# Design review: a minibinder against an Oscillospiraceae DUF3846 domain-containing protein

The target, a DUF3846 domain-containing protein from an Oscillospiraceae bacterium: MSTRFFRPEDRLPEDDDNAFSEEELYTVIDLVRDSSFIDDESGLSIEERLTDLFCGEEPDWVAFQSPDAVCYVNAYGTIRSDDGEVRLALQFELSDSMEEFMLTAMLINDLEQDENFISDFESRFSLDNP

The starting design, a 74-residue minibinder: QAESYDSMNERMQAILEFFEILMELMEENIERERENGGGDDEELALTDEEWDEHMEQLSKVYQQLREEMEERMQ

Predicted structure:
């Protein structure tokens, strides 16, 4: 079973009857940014955790709907060294109610990660000693 | 308003721990793919050479950041 990363360029057309407004899309971005990863005891939001990971640079956030109208929030960032970089993308899928979400996909240097990776990553990344 | 020395070290340590988790999980995925006969998961249908290059890129960044942290601690 594979996890599929949805890209904003393949989004639901803006004139579709089911398309969200820009204001609604900003609202779901804020929901994800201000929440915490599952079981995270650090007291830090997803925005704060990712900003630390990206060397103090805030993630680039994008919200959109797939053609079947499911809403996604993507966070993008890069970790750089002297001669290298690691580009990250995290994708959060919103529930039908738009009040809950799950991390469902990741890219690491453009490589899609499978479902087992995502589950294990979230468990390991959330283990923090307050 | 300058960021404290301890805060900068904590951030760097968090990045290094993130890489250690990431590389460990990717190696586990590679092993699962190879044990399952290869090709069963078309999303991860990379050759051994492509996996080695991918892991080398991650390891390069990790090692350079680790060296940077060690230099700060001198």
């Amino acid at each position: 079973m594979s996890t599929r990363f949805f890209r904003p360029e393949d989004r639901l057309p803006e004139d579709d009857d089911n398309a969200f407004s820009e204001e609604e899309l900003y609202t779901v971005i804020d929901l994800v940014r201000d929440s915490s990863f599952i079981d995270d005891e650090s007291g830090l939001s997803i925005e704060e955790r990712l900003t630390d990971l990206f060397c103090g640079e805030e993630p680039d956030w994008v919200a959109f709907q797939s053609p079947d109208a499911v809403c996604y929030v993507n966070a993008y960032g890069t970790i750089r060294s002297d001669d290298g970089e690691v580009r990250l993308a995290l994708q959060f899928e919103l529930s039908d109610s738009m009040e809950e979400f799950m991390l469902t996909a990741m890219l690491i240097n453009d490589l899609e990660q499978d479902e087992n990776f995502i589950s294990d990553f979230e468990s390991r990344f959330s283990l923090d000693n307050p | 308003q300058a960021e404290s020395y301890d805060s900068m070290n904590e951030r760097m340590q968090a990045i290094l721990e993130f890489f250690e988790i990431l590389m460990e999980l990717m190696e586990e995925n590679i092993e699962r793919e190879r044990e399952n006969g290869g090709g069963d998961d078309e999303e991860l249908a990379l050759t051994d050479e492509e996996w080695d290059e991918h892991m080398e890129q991650l390891s390069k960044v990790y090692q350079q950041l680790r060296e940077e942290m060690e230099e700060r601690m001198q």

The site centres on a hydrophobic surface formed by target Leu53, Ile79, Val86, Leu88, Ile108, Phe117, Phe121 and Phe125, with a largely acidic rim. The binder's first helix lies across it, while the second runs past target Leu111 to the strand and turn spanning Ser81 to Val86.

All structures and effects on binding here are computed, reflecting how a predicted interface is judged, and none is measured. Each variant carries substitutions in the binder and is compared with the working design, the best so far, from which it is made.

## The first helix and the rim of the site

The first variant has alanine in place of Leu25 and glutamate in place of Asn29. Interaction with the target is predicted to be strongly disfavoured. Binder Leu25 normally rests against target Phe117, Asp120 and Phe121, while Asn29 only grazes target Gln113, Asp114 and Phe117. The variant cannot be placed reliably. Lost hydrophobic bulk and a new acid near target Asp114 are both plausible causes.

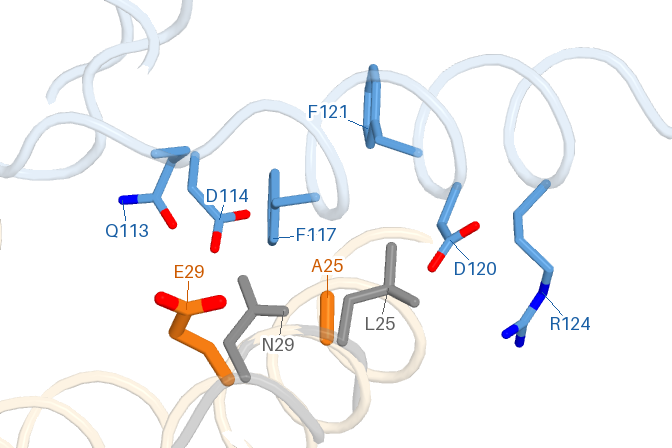
Alanine in place of Leu25 and glutamate in place of Asn29, laid onto the earlier pose by target Asp114, Phe117 and Phe121, with old side chains gray, new ones orange and target residues blue. Each close-up shows one of several predicted models, with close polar atoms joined by dashes; some don't hold up in repeat predictions, and the text doesn't count them.

With arginine in place of Ala14, glutamate in place of the binder's Asp52 and aspartate in place of Gln64, predicted binding is enhanced. Arg14 forms a salt bridge to the target's Asp52, where alanine had no steady partner. Asp64 keeps hydrogen bonds to target Ser81 and the Asp83 backbone, but gives up the glutamine's others and brings like charges together. Binder Glu52 stays off the interface. Elsewhere, binder Arg32 gains contact with target Asn116, and binder Lys60 loses its hydrogen bond. The new salt bridge is a likely contributor, though it is not isolated. This becomes the working design.

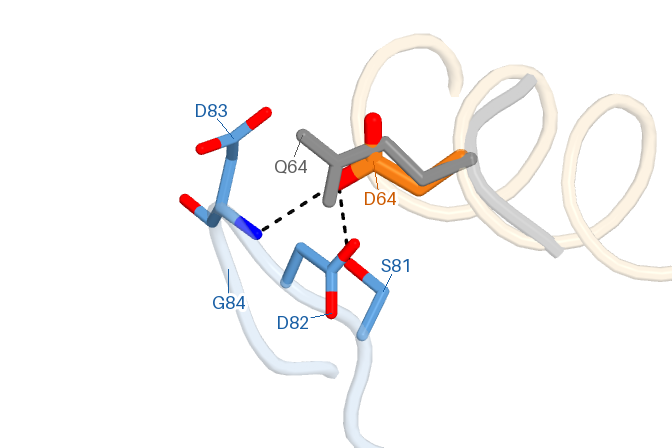
Aspartate in place of Gln64, beside target Ser81, Asp82 and Asp83.

The next variant has asparagine in place of Arg11, threonine in place of Glu17 and histidine in place of Asn29. Its modelled grip on the target loosens. Arg11 lies against target Cys55 and pairs with target Asp52, whereas Asn11 reaches only Asp52, bonding to its backbone. Thr17 brushes target Pro130, His29 bonds to target Asp114, and binder Arg32 leaves target Asn116. Shorter reach at position 11 may matter, but the other changes could share the cost.

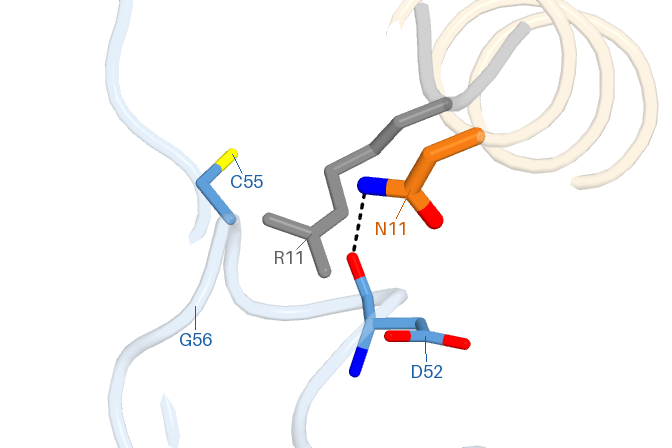
Asparagine in place of Arg11, beside target Asp52, Cys55 and Gly56.

For aspartate in place of Tyr5, leucine in place of Glu17 and asparagine in place of Arg32, the computed binding result is parity with the working design. Position 5 loses contact with target Leu44, and position 32 with target Asn116. Leu17 only skims target Asp128, and binder His54 picks up target Ile108. These peripheral contacts appear to count for little, and the substitutions are not kept.

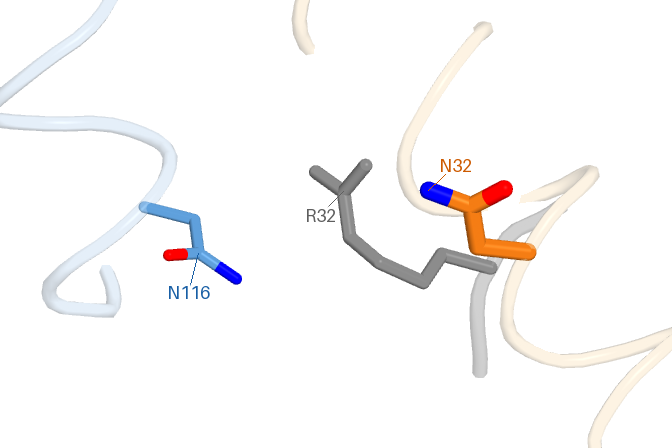
Asparagine in place of Arg32, beside target Asn116.

## The hydrophobic centre and the target's Asp52 edge

Under the variant with glutamate in place of Phe18 and asparagine in place of both Leu25 and Val61, interaction is expected to be strongly disfavoured. Phe18 normally sits among target Leu53, Ile79, Leu88, Phe121 and Phe125. Leu25 covers the neighbouring aromatic surface, and Val61 fits against the target turn. No dependable arrangement emerges for the variant. Polar groups probably pay to shed water here without finding partners, although the individual costs cannot be separated.

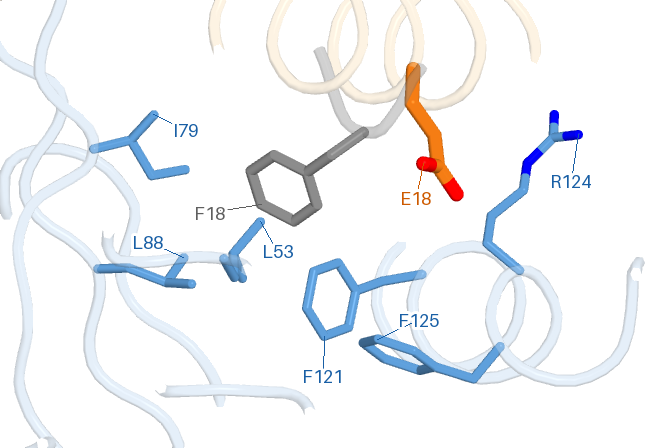
Glutamate in place of Phe18, with target Leu53, Ile79, Leu88, Phe121 and Phe125.

With glutamate in place of Arg11 and glutamine in place of Leu46, binding is predicted to be greatly reduced. Glu11 still touches target Cys55 and bonds to the backbone of target Gly56, but it sets a negative charge beside target Asp52, where there was a salt bridge. In the binder's loop, Gln46 gives up the leucine's contact with target Leu111. Binder Arg32 and Val61 also lose target Asn116 and Ser81, respectively. Repulsion and lost hydrophobic cover may both contribute.

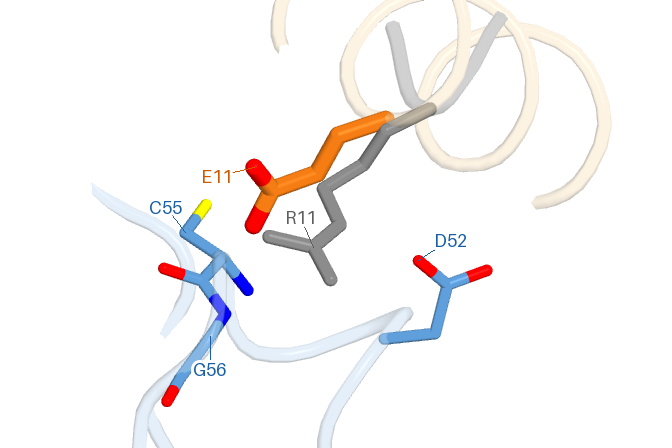
Glutamate in place of Arg11, beside target Asp52, Cys55 and Gly56.

Another variant carries glutamine in place of Glu17, valine in place of Ile21 and phenylalanine in place of Leu22. Its predicted grip loosens. Gln17 has no steady partner, and Val21 still meets target Arg124. Phe22 keeps the leucine's contacts with target Ile108, Phe117 and Phe121 and adds Leu88, but binder Phe18 loses target Ile79 and Leu88. The salt bridge from binder Glu24 to target Arg124 also goes, while one forms from binder Arg14 to target Asp128. The larger ring may crowd Phe18, so extra contact at one position need not improve the whole fit.

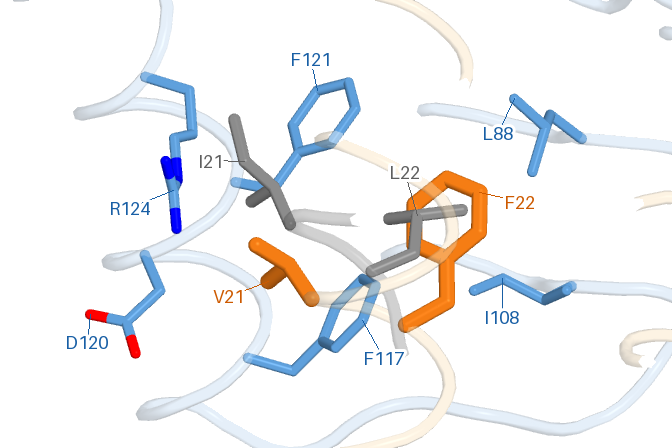
Phenylalanine in place of Leu22 and valine in place of Ile21, with target Leu88, Ile108, Phe117, Phe121 and Arg124.

## The target's Ser81 to Val86 turn and the flanks of the site

For glutamine in place of Lys60 and asparagine in place of Val61, the predicted binding result is a large loss relative to the working design. Lys60 normally leans on target Asp83, and Val61 nestles against target Ser81, Gly84, Glu85 and Val86. The variant's position on the target is uncertain, so its contacts cannot be read. An amide may fit poorly where a compact, nonpolar side chain sat, and removing a positive charge near the acidic turn could add to the cost.

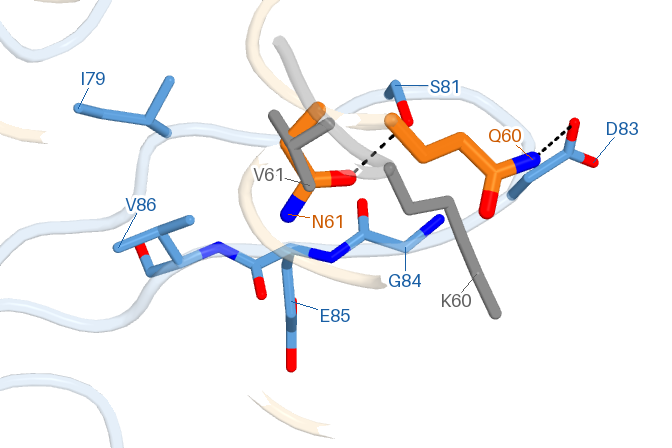
Asparagine in place of Val61 and glutamine in place of Lys60, with target Ser81, Asp83 and Val86.

Under the variant with glycine in place of Arg11, alanine in place of Arg14 and arginine in place of Glu17, interaction is computed to be disfavoured. Both salt bridges to target Asp52 disappear, along with the contact from position 11 to target Cys55. Arg17 gains a salt bridge to target Asp128, which apparently does not compensate. Glycine may also make the helix less stable.

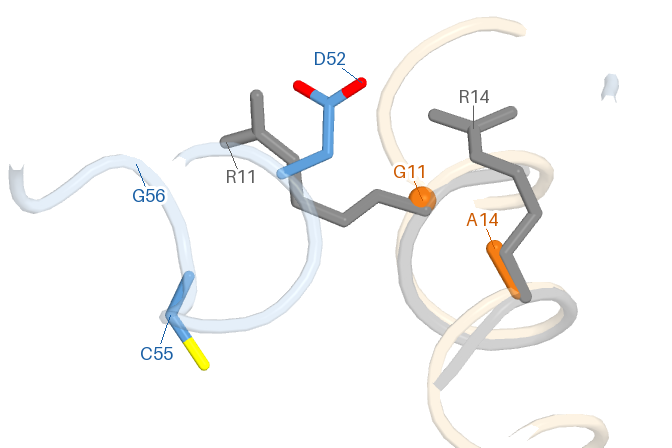
Glycine in place of Arg11 and alanine in place of Arg14, with target Asp52 and Cys55.

With leucine in place of Ile21 and histidine in place of Arg32, binding is expected to be maintained. Leu21 keeps target Arg124 and also reaches target Phe121 and Phe125, while His32 lets go of target Asn116. Binder Leu58 gains target Ile108, but binder Leu22 loses target Phe117. The gains and losses may balance, and the working design stays as it is.

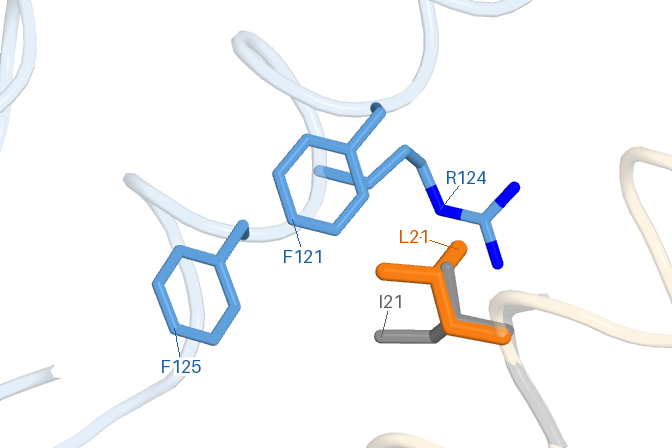
Leucine in place of Ile21, beside target Phe121, Arg124 and Phe125.

On the second helix, a variant has glycine in place of Leu58 and alanine in place of Val61. Its modelled grip loosens sharply. Both original side chains cover target Val86, and without them the binder finds no convincing placement. The smaller residues probably leave that surface unfilled, and glycine may weaken the helix as well.

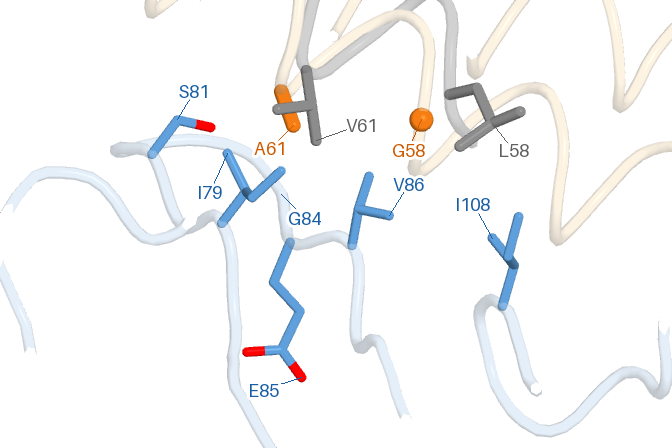
Alanine in place of Val61 and glycine in place of Leu58, with target Ser81, Val86 and Ile108.

For threonine in place of Val61 and arginine in place of Asp64, computed binding shows a large loss against the working design. Of the valine's partners, Thr61 retains only target Val86. Arg64 makes a salt bridge to target Asp82 but lacks the aspartate's hydrogen bonds to target Ser81 and the Asp83 backbone. Binder Glu68 also comes close to the like-charged target Asp82. This suggests that close fit and hydrogen bonding matter more at this turn than opposite charge alone.

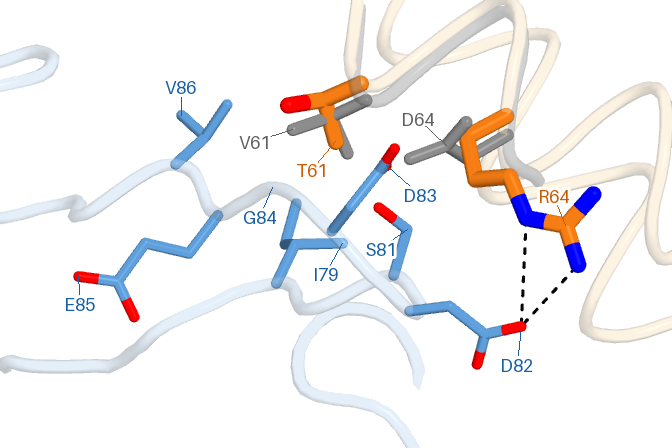
Threonine in place of Val61 and arginine in place of Asp64, along target Ser81 to Val86.

## The target's Leu111 to Asp114 loop and the periphery

Under the variant with glutamine in place of both Asn29 and His54, interaction is predicted to be favoured. Where Asn29 only skims target Asp114 and Phe117, Gln29 settles against both and hydrogen-bonds to target Gln113 and the Asp114 backbone. Gln54 touches target Leu111 as histidine did. The extra methylene at position 29 plausibly brings the amide within reach of the loop, though neither substitution is tested alone. Both are carried into the working design.

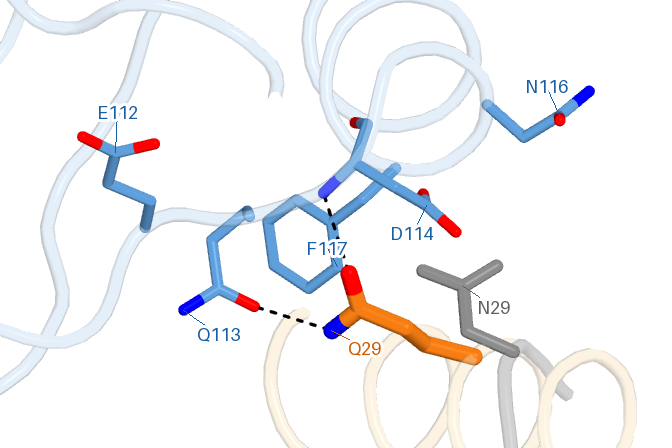
Glutamine in place of Asn29, beside target Gln113, Asp114 and Phe117.

With valine in place of Ile15, alanine in place of Leu22 and leucine in place of Gln29, modelled binding is greatly reduced. Val15 still meets target Leu53, but Ala22 keeps only target Phe117, losing Ile108 and Phe121. The Leu29 side chain cannot hydrogen-bond and scarcely reaches target Asp114. Binder Arg32 also loses its salt bridge to that aspartate and its contact with target Asn116. A gap in the core and a released loop could each account for the drop.

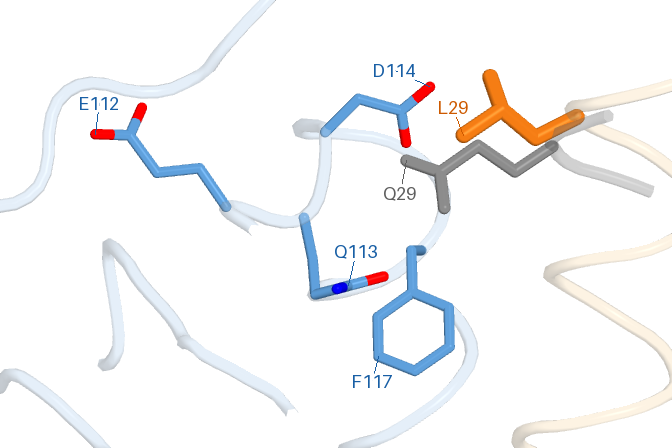
Leucine in place of Gln29, with target Gln113, Asp114 and Phe117.

A further variant has glutamine in place of Arg11, leucine in place of Ala45 and tyrosine in place of Met55. Its predicted grip neither tightens nor loosens. Gln11 trades the salt bridge and the target Cys55 contact for hydrogen bonds to the side chain and backbone of target Asp52. Positions 45 and 55 remain off the interface. A long neutral donor thus seems able to serve at position 11, at least with binder Arg14 present. The working design is unchanged.

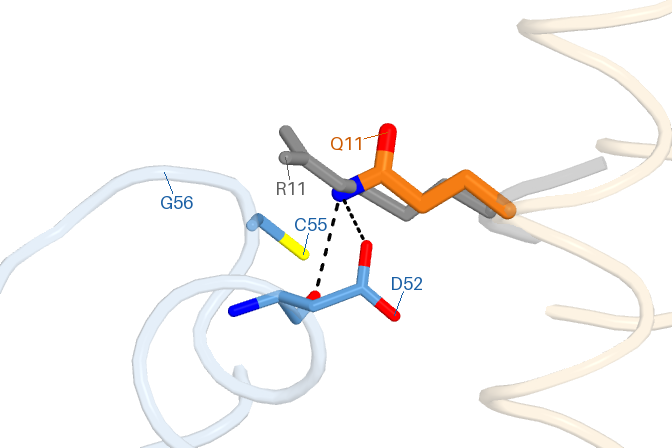
Glutamine in place of Arg11, beside target Asp52, Cys55 and Gly56.

For leucine in place of Ala45, glutamine in place of Glu50 and glutamate in place of Met73, the expected binding result is parity with the working design. None of these positions holds a steady target contact before or after, which probably explains the tolerance. The substitutions are not kept.

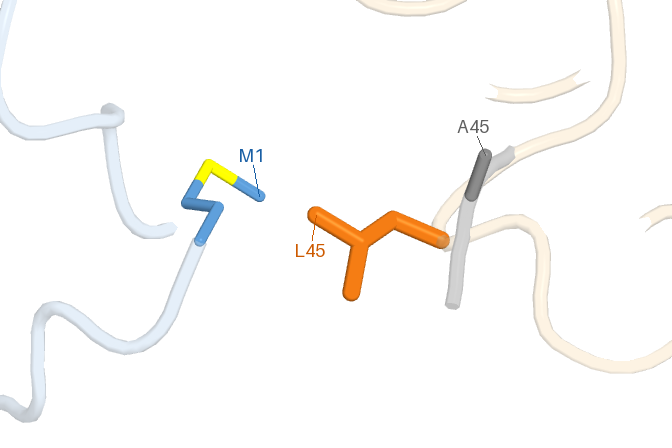
Leucine in place of Ala45, with target Met1.

## The whole interface

The best design overall is the one that introduces Gln29 and Gln54: QAESYDSMNERMQRILEFFEILMELMEEQIERERENGGGDDEELALTDEEWEEQMEQLSKVYQDLREEMEERMQ

It also inherits Arg14, Glu52 and Asp64. Its interface is modelled with confidence, and its predicted binding is far better than that of the starting design.

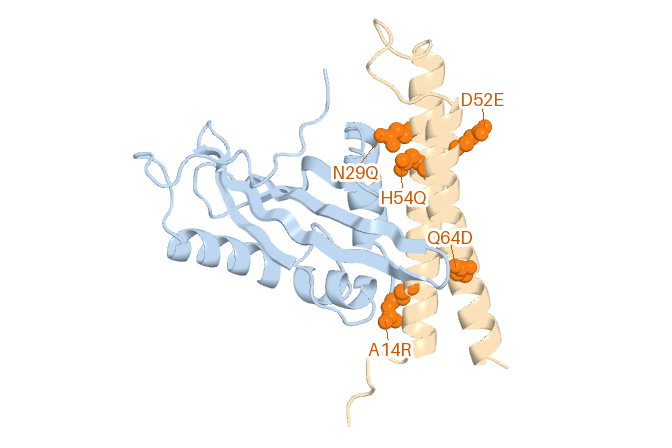
The whole final complex, with the target pale blue, the binder pale orange and side chains that differ from the start as orange spheres.

The predictions favour a hydrophobic face on the binder's first helix, with an aromatic Phe18 and leucine-sized side chains at 22 and 25, supported by Ile15 and Phe19. Position 21 appears to accept isoleucine or leucine. On the second helix, they favour nonpolar Leu58 and Val61 over target Val86, and a hydrogen-bonding side chain such as aspartate at 64. Every variant that alters Val61 fares far worse, though each carries other substitutions too.

At the rim, the predictions favour arginine at binder position 14 and arginine or glutamine at 11, both facing target Asp52, together with glutamine at 29 to reach target Gln113 and Asp114. Binder positions 5, 32, 45, 50, 55 and 73 look tolerant of the substitutions tried. The changes to avoid, as far as combined substitutions can show, are small or polar residues in the hydrophobic core, a bulky ring at 22, an acid at 11 or 29, and a salt bridge gained at the expense of close fit against the target turn.